# Minibinder variants against the protease Prp

The target was Prp, a ribosomal processing cysteine protease from Bacillota.

Target sequence: MTRAIFRTRAQRILGFEISGHSGYAEAGEDIVCAGVSSAVQLTVNAVVEIIGVAAQVRSRREDAFVSLTLPGEMDDECMQQCQIALRALLLQLELLEEECPEFLNVIHSEV

The site was a largely helical surface, with hydrophobic side chains bordered by acidic ones. The starting binder, 81 residues long, met it mainly through helices 1 and 4.

Starting binder sequence: SKYLEELRELLRYAVKTFSNYDEDLYKEIIDTAKEAAKEDDRYQVLVDNAEELNKAAKEKDVEAGGIVLFAGFMNIRRFEQ

Folding the sequences together gives this model.
């Protein structure tokens, strides 16, 4: 099962963590994981390469972990632009969760 | 249309069975989408999507399959609003 945790504060998304299981995918998990990975890569590119924010991006192969964390200090315009990209990711994963709840779980974590 | 509901169920089954290609499943997906398109030509995108999904499954192209499956669910959702 793929787990996506979105860290929020006052309706702002501050970051996310995507994790799966270590090593072996069950039937159906590989196609869901591919769809999630594609959406995550688009989002990371938007934040880091297009908007140009120095977000912390981490990954671990052992448990298919990927995370992005926005910097603590950002100007308001960059924060607003990042919210568009991050909310688009959240929406896409929530819609995918609705169709494939046995393969994807989306969690909101207010910090 | 009942064809949209049936198509959604078939796509959910295709997620579970993507790695074990079943030609009969994809024929049913395509035929169901074609029946929907007879009712409303806006649904032609569902036929195109079904044909792309069949190709991805047959070729075991997991990346294309993930994109096409999501697009299929989104189009059904939009038509059911």
């Amino acid at each position: 099962m793929t787990r996506a945790i979105f860290r929020t504060r006052a309706q702002r998304i501050l970051g996310f963590e995507i994790s799966g299981h270590s090593g072996y995918a069950e039937a159906g998990e590989d196609i869901v994981c591919a769809g999630v990975s594609s959406a995550v890569q688009l989002t990371v590119n938007a934040v880091v390469e297009i908007i140009g924010v120095a977000a912390q991006v981490r990954s671990r192969r052992e448990d298919a972990f990927v995370s992005l964390t926005l910097p603590g200090e950002m100007d308001d315009e960059c924060m607003q632009q990042c919210q568009i990209a991050l909310r688009a990711l959240l929406l896409q994963l929530e819609l995918l969760e609705e169709e494939c709840p046995e393969f994807l779980n989306v969690i909101h974590s207010e910090v | 249309s009942k064809y949209l509901e049936e198509l959604r169920e078939l796509l959910r089954y295709a997620v579970k069975t993507f790695s074990n290609y079943d030609e009969d499943l994809y024929k049913e997906i395509i035929d169901t989408a074609k029946e929907a398109a007879k009712e409303d030509d806006r649904y032609q995108v569902l036929v195109d999507n079904a044909e792309e999904l069949n190709k991805a499954a047959k070729e075991k192209d997991v990346e294309a399959g993930g994109i096409v499956l999501f697009a299929g669910f989104m189009n059904i959702r939009r038509f059911e609003q």

Binder Phe18, Val62 and Leu69 gathered around target Ile31, while binder Phe70 and Met74 covered target Gln92, Leu95 and Leu96. Binder Arg8, Arg12, Lys16 and Arg77 formed salt bridges along target Glu98, Glu99 and Glu102.

All structures and outcomes here were computed, and none was measured in an assay. Every edit was made in the binder, and each variant was built on and compared with the running best.

## 1. Position 70

Phe70 to Val, in helix 4, came out ahead in the prediction. The phenylalanine had rested against target Gln92 and Leu96; valine kept both and added target Gly35. Nearby, binder Arg12 gained a hydrogen bond to the backbone of target Glu99, binder Arg77 a salt bridge to that residue, and binder Phe73 a contact with target Cys100, although binder Val62 lost target Ile31. The compact side chain probably let the helix settle more snugly. This variant became the running best.

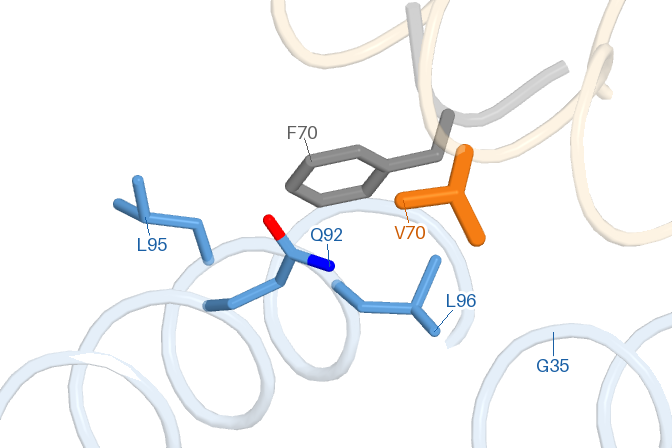
Phe70 to Val, with the old side chain in gray, the new one in orange, and target Gly35, Gln92, Leu95 and Leu96 in blue. The close-ups each come from a single predicted structure, whose polar contacts are dashed; the text counts only contacts that most of the models share.

## 2. Position 8

Arg8 to Phe, in helix 1, was predicted to impair binding severely. The arginine had formed a salt bridge with target Glu99, and the variant could not be placed reliably on the target. An aromatic ring cannot supply that charge pairing and may have been awkward beside a carboxylate. Arg8 was kept.

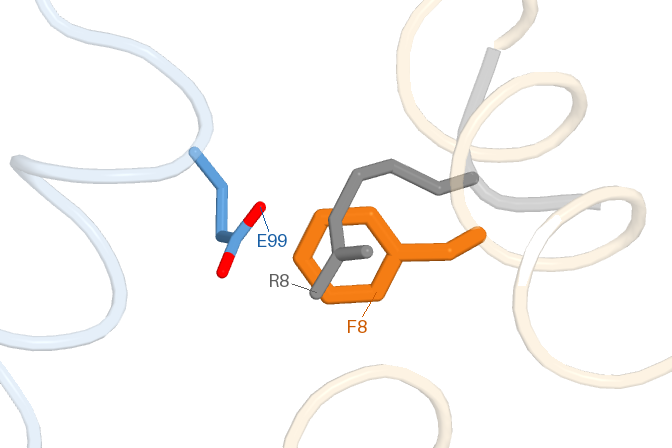
Arg8 to Phe beside target Glu99.

## 3. Position 70

Val70 to Leu underperformed in silico. Leucine still reached target Gln92 and Leu96 but lost Gly35, and the salt bridge from binder Arg77 to target Glu99 disappeared. Like the original phenylalanine, it was apparently too long to allow the close approach that valine permitted. Val70 stayed.

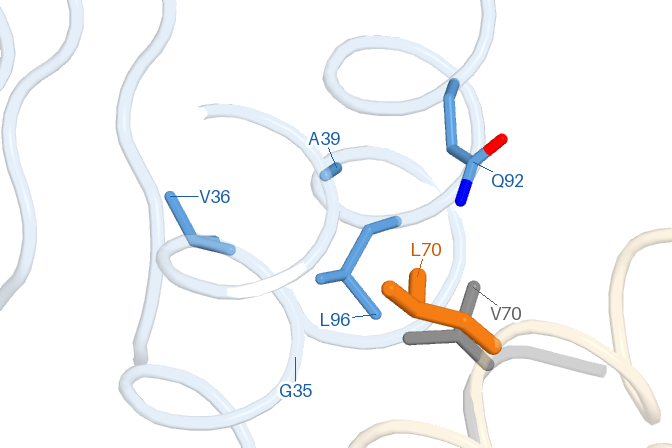
Val70 to Leu among target Gly35, Val36, Ala39, Gln92 and Leu96.

## 4. Position 8

Arg8 to Ser was computed to be unfavorable, though less so than phenylalanine. Serine only grazed target Glu99, giving up the salt bridge, and binder Arg12 lost its hydrogen bond to that residue's backbone. A new contact between binder Met74 and target Gln92 did not compensate. Both replacements suggested a need for a long, positive side chain, and Arg8 remained.

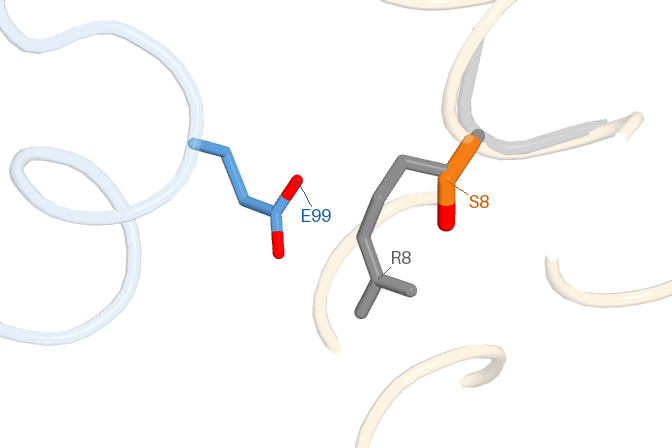
Arg8 to Ser beside target Glu99.

## 5. Position 65

Gly65 to Tyr, in helix 4, came out far behind in the prediction. The glycine had lain just within reach of target Ile31, and with tyrosine no dependable binding mode emerged. There was probably no room for a large ring where the helix passed so near the target. The edit was dropped.

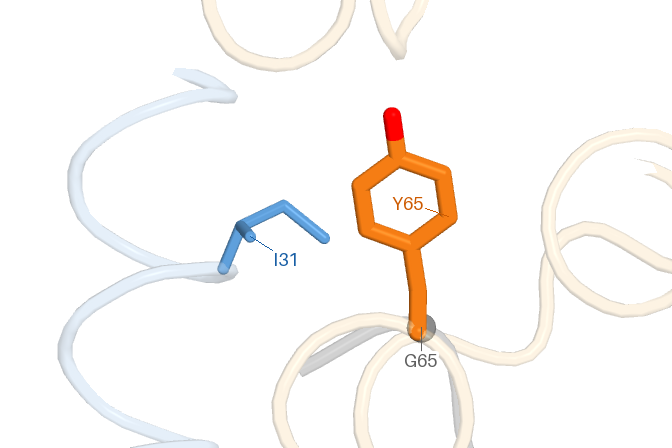
Gly65 to Tyr near target Ile31.

## 6. Position 70

Val70 to Ser was predicted to diminish binding. Valine's contacts with target Gly35, Gln92 and Leu96 all became marginal, though binder Met74 picked up target Gln92. Smallness alone was evidently not enough: the position seemed to need a nonpolar group that filled the space without crowding it. Valine was retained.

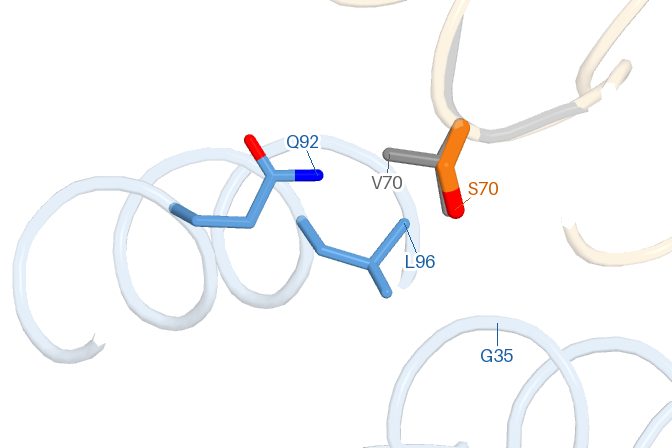
Val70 to Ser with target Gly35, Gln92 and Leu96.

## 7. Position 19

Ser19 to Tyr, in the loop after helix 1, was predicted to boost binding. Serine had made no lasting target contact, whereas tyrosine lay against target Ala27 and Asp30 and hydrogen-bonded to Asp30. Binder Val15 gained a backbone-to-backbone hydrogen bond with target Gly28, and binder Val15 and Val62 both engaged target Ile31. With a ring for packing and a hydroxyl for the carboxylate, tyrosine plausibly anchored this edge of the interface. The variant became the running best.

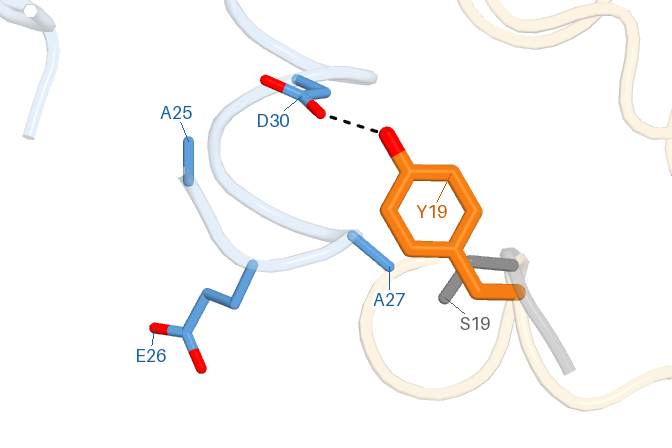
Ser19 to Tyr beside target Ala25, Glu26, Ala27 and Asp30.

## 8. Positions 16, 66 and 70

Lys16 to Ala, Gly66 to Phe and Val70 to Ser together underperformed badly in silico, leaving no trustworthy model of the complex. In helix 1, Lys16 had paired with target Glu102 and leaned on Phe103. In helix 4, Gly66 had skimmed target Ile31, Ala34 and Gly35, next to the patch held by binder Val70. Serine at 70 had already been unfavorable alone; the removed charge and the added bulk could each have compounded that. None of the edits was kept.

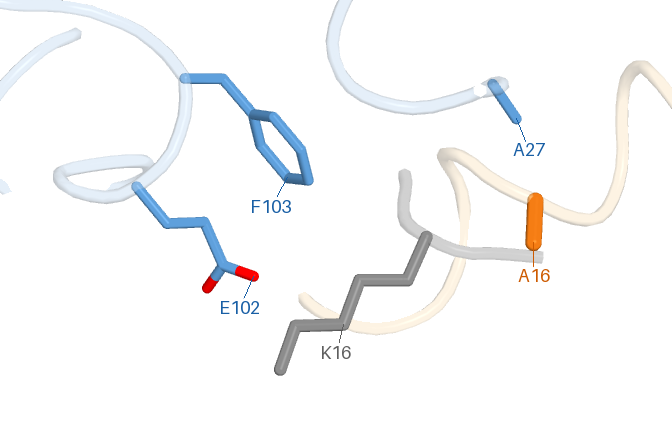
Lys16 to Ala, overlaid on the earlier design's pose, with target Ala27, Glu102 and Phe103.

## 9. Position 67

Ile67 to Val, in helix 4, left predicted binding about the same. Isoleucine had rested on target Ser38, while the shorter valine only brushed Ser38 and Gly35. That contact apparently contributed little, and the running best was unchanged.

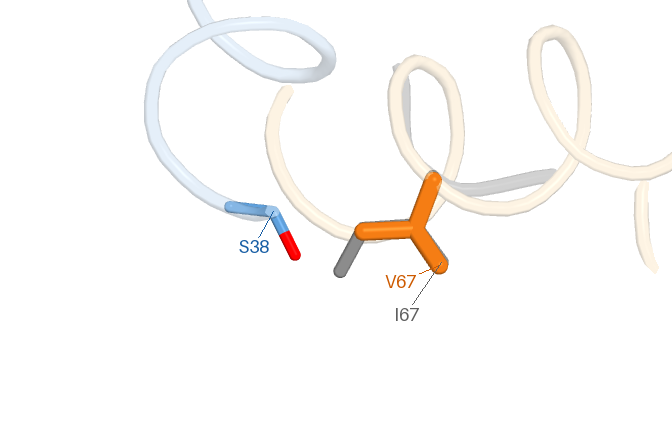
Ile67 to Val beside target Ser38.

## 10. Positions 48, 67 and 69

Asp48 to Tyr, Ile67 to Val and Leu69 to Ile together outperformed the running best in silico. Position 48, in helix 3, had no sustained target contact before or after. Val67 again loosened the contact with target Ser38, and Ile69 met target Ile31 as leucine had. Since Val67 alone had been neutral, the gain presumably involved the other edits or the combination, but the contacts did not explain it. All three were carried forward.

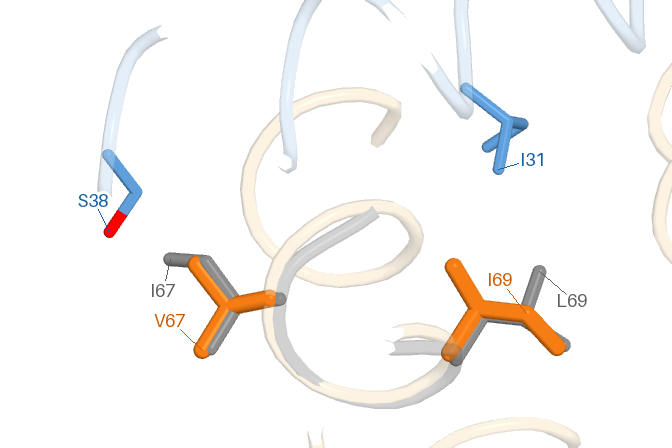
Ile67 to Val and Leu69 to Ile with target Ile31 and Ser38.

## 11. Position 27

Lys27 to Asp, in the binder's helix 2, was computed to be strongly unfavorable. The lysine had made no regular contact with the target, yet the variant had no reliable placement. Reversing the charge may have disturbed the binder's fold or its attraction to an acidic site. Lys27 stayed.

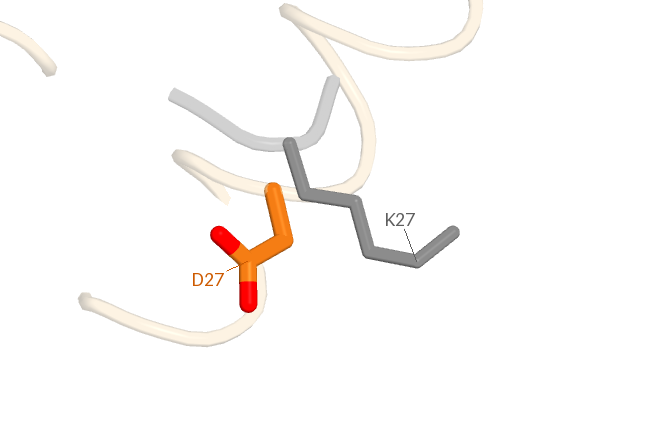
Binder Lys27 to Asp, overlaid on the earlier design's pose, with no target residue near enough to draw.

## 12. Positions 40, 55 and 74

Asp40 to Ser, Lys55 to Glu and Met74 to Ser were together predicted to impair binding greatly, and the complex could not be modelled with confidence. Asp40, in a loop, and Lys55, in helix 3, had not engaged the target, while Met74 in helix 4 had covered target Leu95. Losing that hydrophobic cover was a plausible cause, as was the charge reversal at 55, but this variant could not separate the edits. It was discarded.

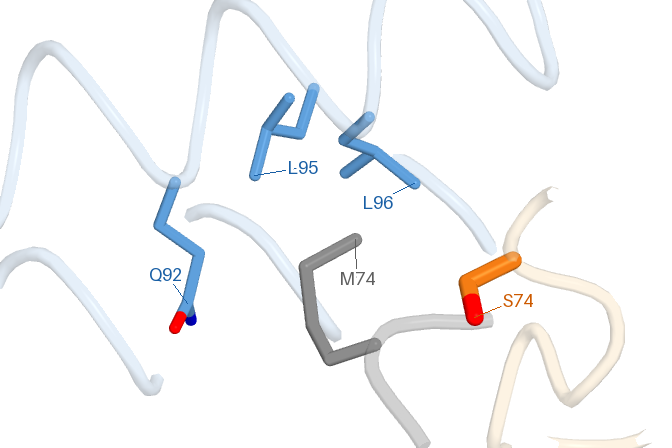
Met74 to Ser, overlaid on the earlier design's pose, with target Gln92, Leu95 and Leu96.

## 13. Position 40

Asp40 to Ser alone made no appreciable difference in the prediction. Neither side chain made persistent contact with the target. This pointed toward the edits at 55 or 74 as the source of the previous variant's loss, without distinguishing them. The running best kept Asp40.

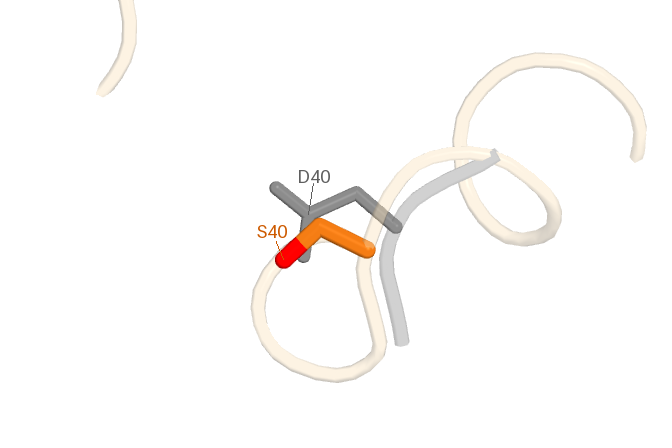
Asp40 to Ser, with no target residue near enough to draw.

## 14. Position 42

Arg42 to Glu, in helix 3, fell far behind in the prediction. The arginine had not been part of the interface, so no direct contact explained why the variant's placement became uncertain. As at binder position 27, the charge reversal might have upset internal pairing or added repulsion from the target. Arg42 was retained.

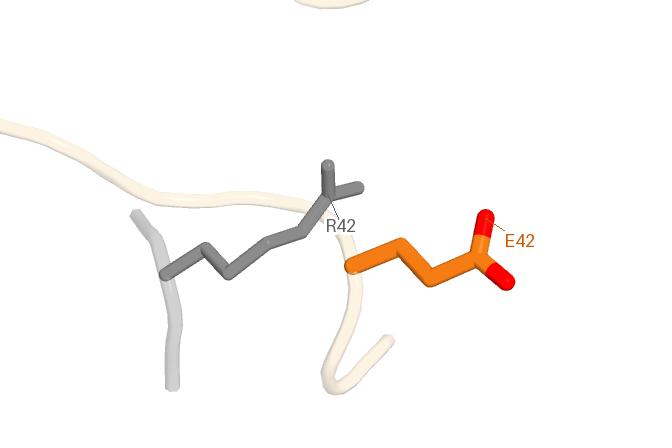
Arg42 to Glu, overlaid on the earlier design's pose, with no target residue in range.

## 15. Position 43

Tyr43 to Gln, also in helix 3, was predicted to diminish binding sharply. The tyrosine had no stable target contact, but without it no convincing complex was found. Its ring may have helped hold the binder's helices together, though the interface contacts could not show this. The edit was not adopted.

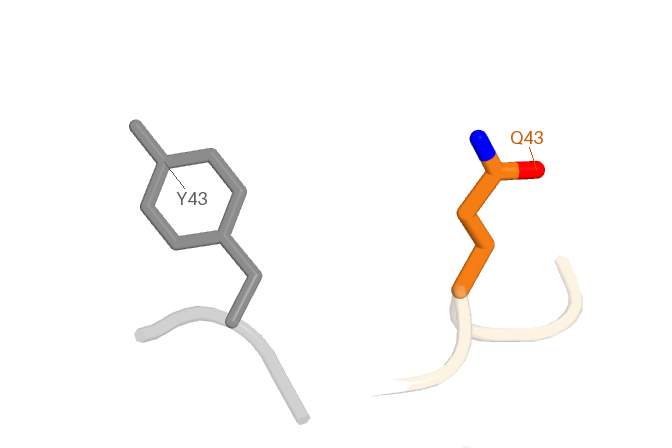
Tyr43 to Gln, overlaid on the earlier design's pose, with no target residue near enough to draw.

## 16. Position 60

Lys60 to Gly, in the loop before helix 4, underperformed by a wide margin in silico. The lysine had not held on to any target residue, yet the variant lacked a well-defined binding mode. Glycine may have loosened the loop that positions helix 4, and it also removed a positive charge. Lys60 remained.

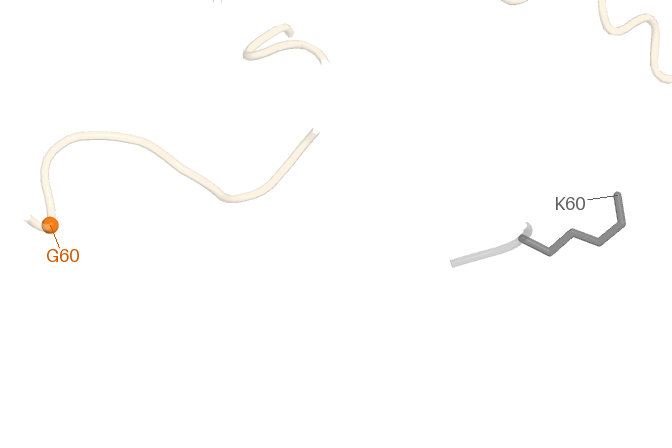
Lys60 to Gly, overlaid on the earlier design's pose, with no target residue in range.

## 17. Positions 67, 73 and 77

Val67 to His, Phe73 to Lys and Arg77 to His, all in helix 4, were together computed to be highly unfavorable. Val67 had lightly met target Gly35 and Ser38, and Phe73 had lain against target Glu99 and Cys100. Arg77 had covered target Leu95 while forming salt bridges to Glu98 and Glu99, which a shorter, mostly neutral histidine would be unlikely to maintain. The variant could not be positioned reliably, and no single edit could be blamed. It was set aside.

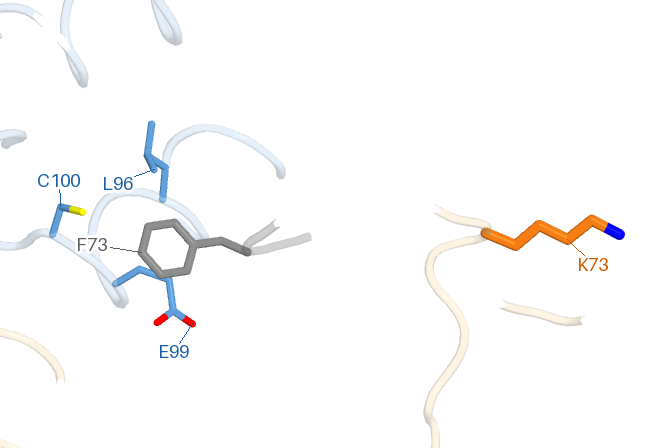
Phe73 to Lys, overlaid on the earlier design's pose, with target Leu96, Glu99 and Cys100.

## 18. Position 13

Tyr13 to Glu, in helix 1, was predicted to impair binding heavily. The tyrosine had made no consistent target contact, so the contacts did not explain the absence of a credible complex. The edit may have removed support for the helix, or put an unwelcome negative charge near the binder's basic residues. Tyr13 was kept.

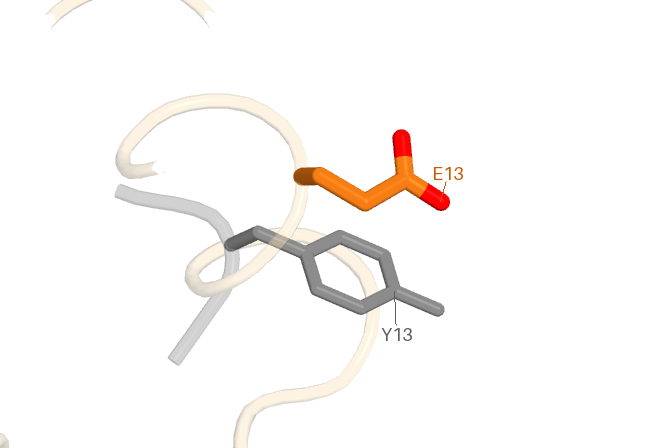
Tyr13 to Glu, overlaid on the earlier design's pose, with no target residue near enough to draw.

## The resulting design and the target's preferences

The overall best was variant 10, which carried Ser19 to Tyr, Asp48 to Tyr, Ile67 to Val, Leu69 to Ile and Phe70 to Val. It came out far ahead of the start in the prediction, with a confidently modelled interface.

Final binder sequence: SKYLEELRELLRYAVKTFYNYDEDLYKEIIDTAKEAAKEDDRYQVLVYNAEELNKAAKEKDVEAGGVVIVAGFMNIRRFEQ

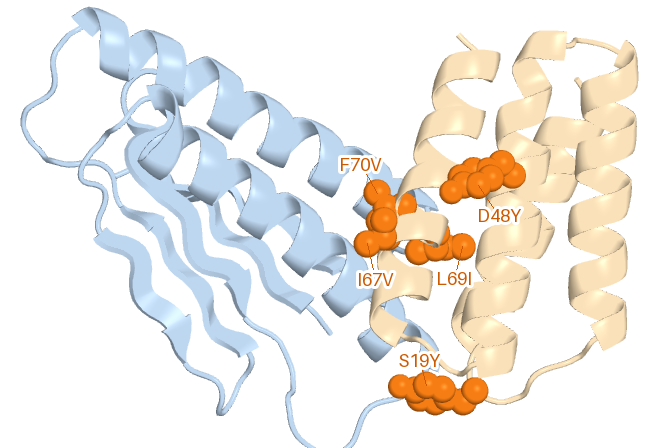
The whole final complex, with the target in pale blue, the binder in pale orange, and side chains that differ from the start as orange spheres.

The predictions favored a close hydrophobic fit flanked by positive charge. At binder position 70, against target Gly35, Gln92 and Leu96, valine did better than larger or polar side chains. Tyrosine at binder position 19 extended the interface to target Ala27 and Asp30. Binder Val15, Phe18, Val62 and Ile69 surrounded target Ile31, while binder Phe73 and Met74 covered target Cys100 and Leu95, respectively. Long, basic side chains at binder positions 8, 12, 16 and 77 matched target Glu98, Glu99 and Glu102, although only Arg8 was tested alone.

The predictions argued against bulk at binder Gly65 and, less certainly, Gly66. They also disfavored making binder Lys27, Arg42 or Tyr13 acidic, and replacing binder Tyr43 with glutamine or Lys60 with glycine, even though none of these five residues steadily contacted the target.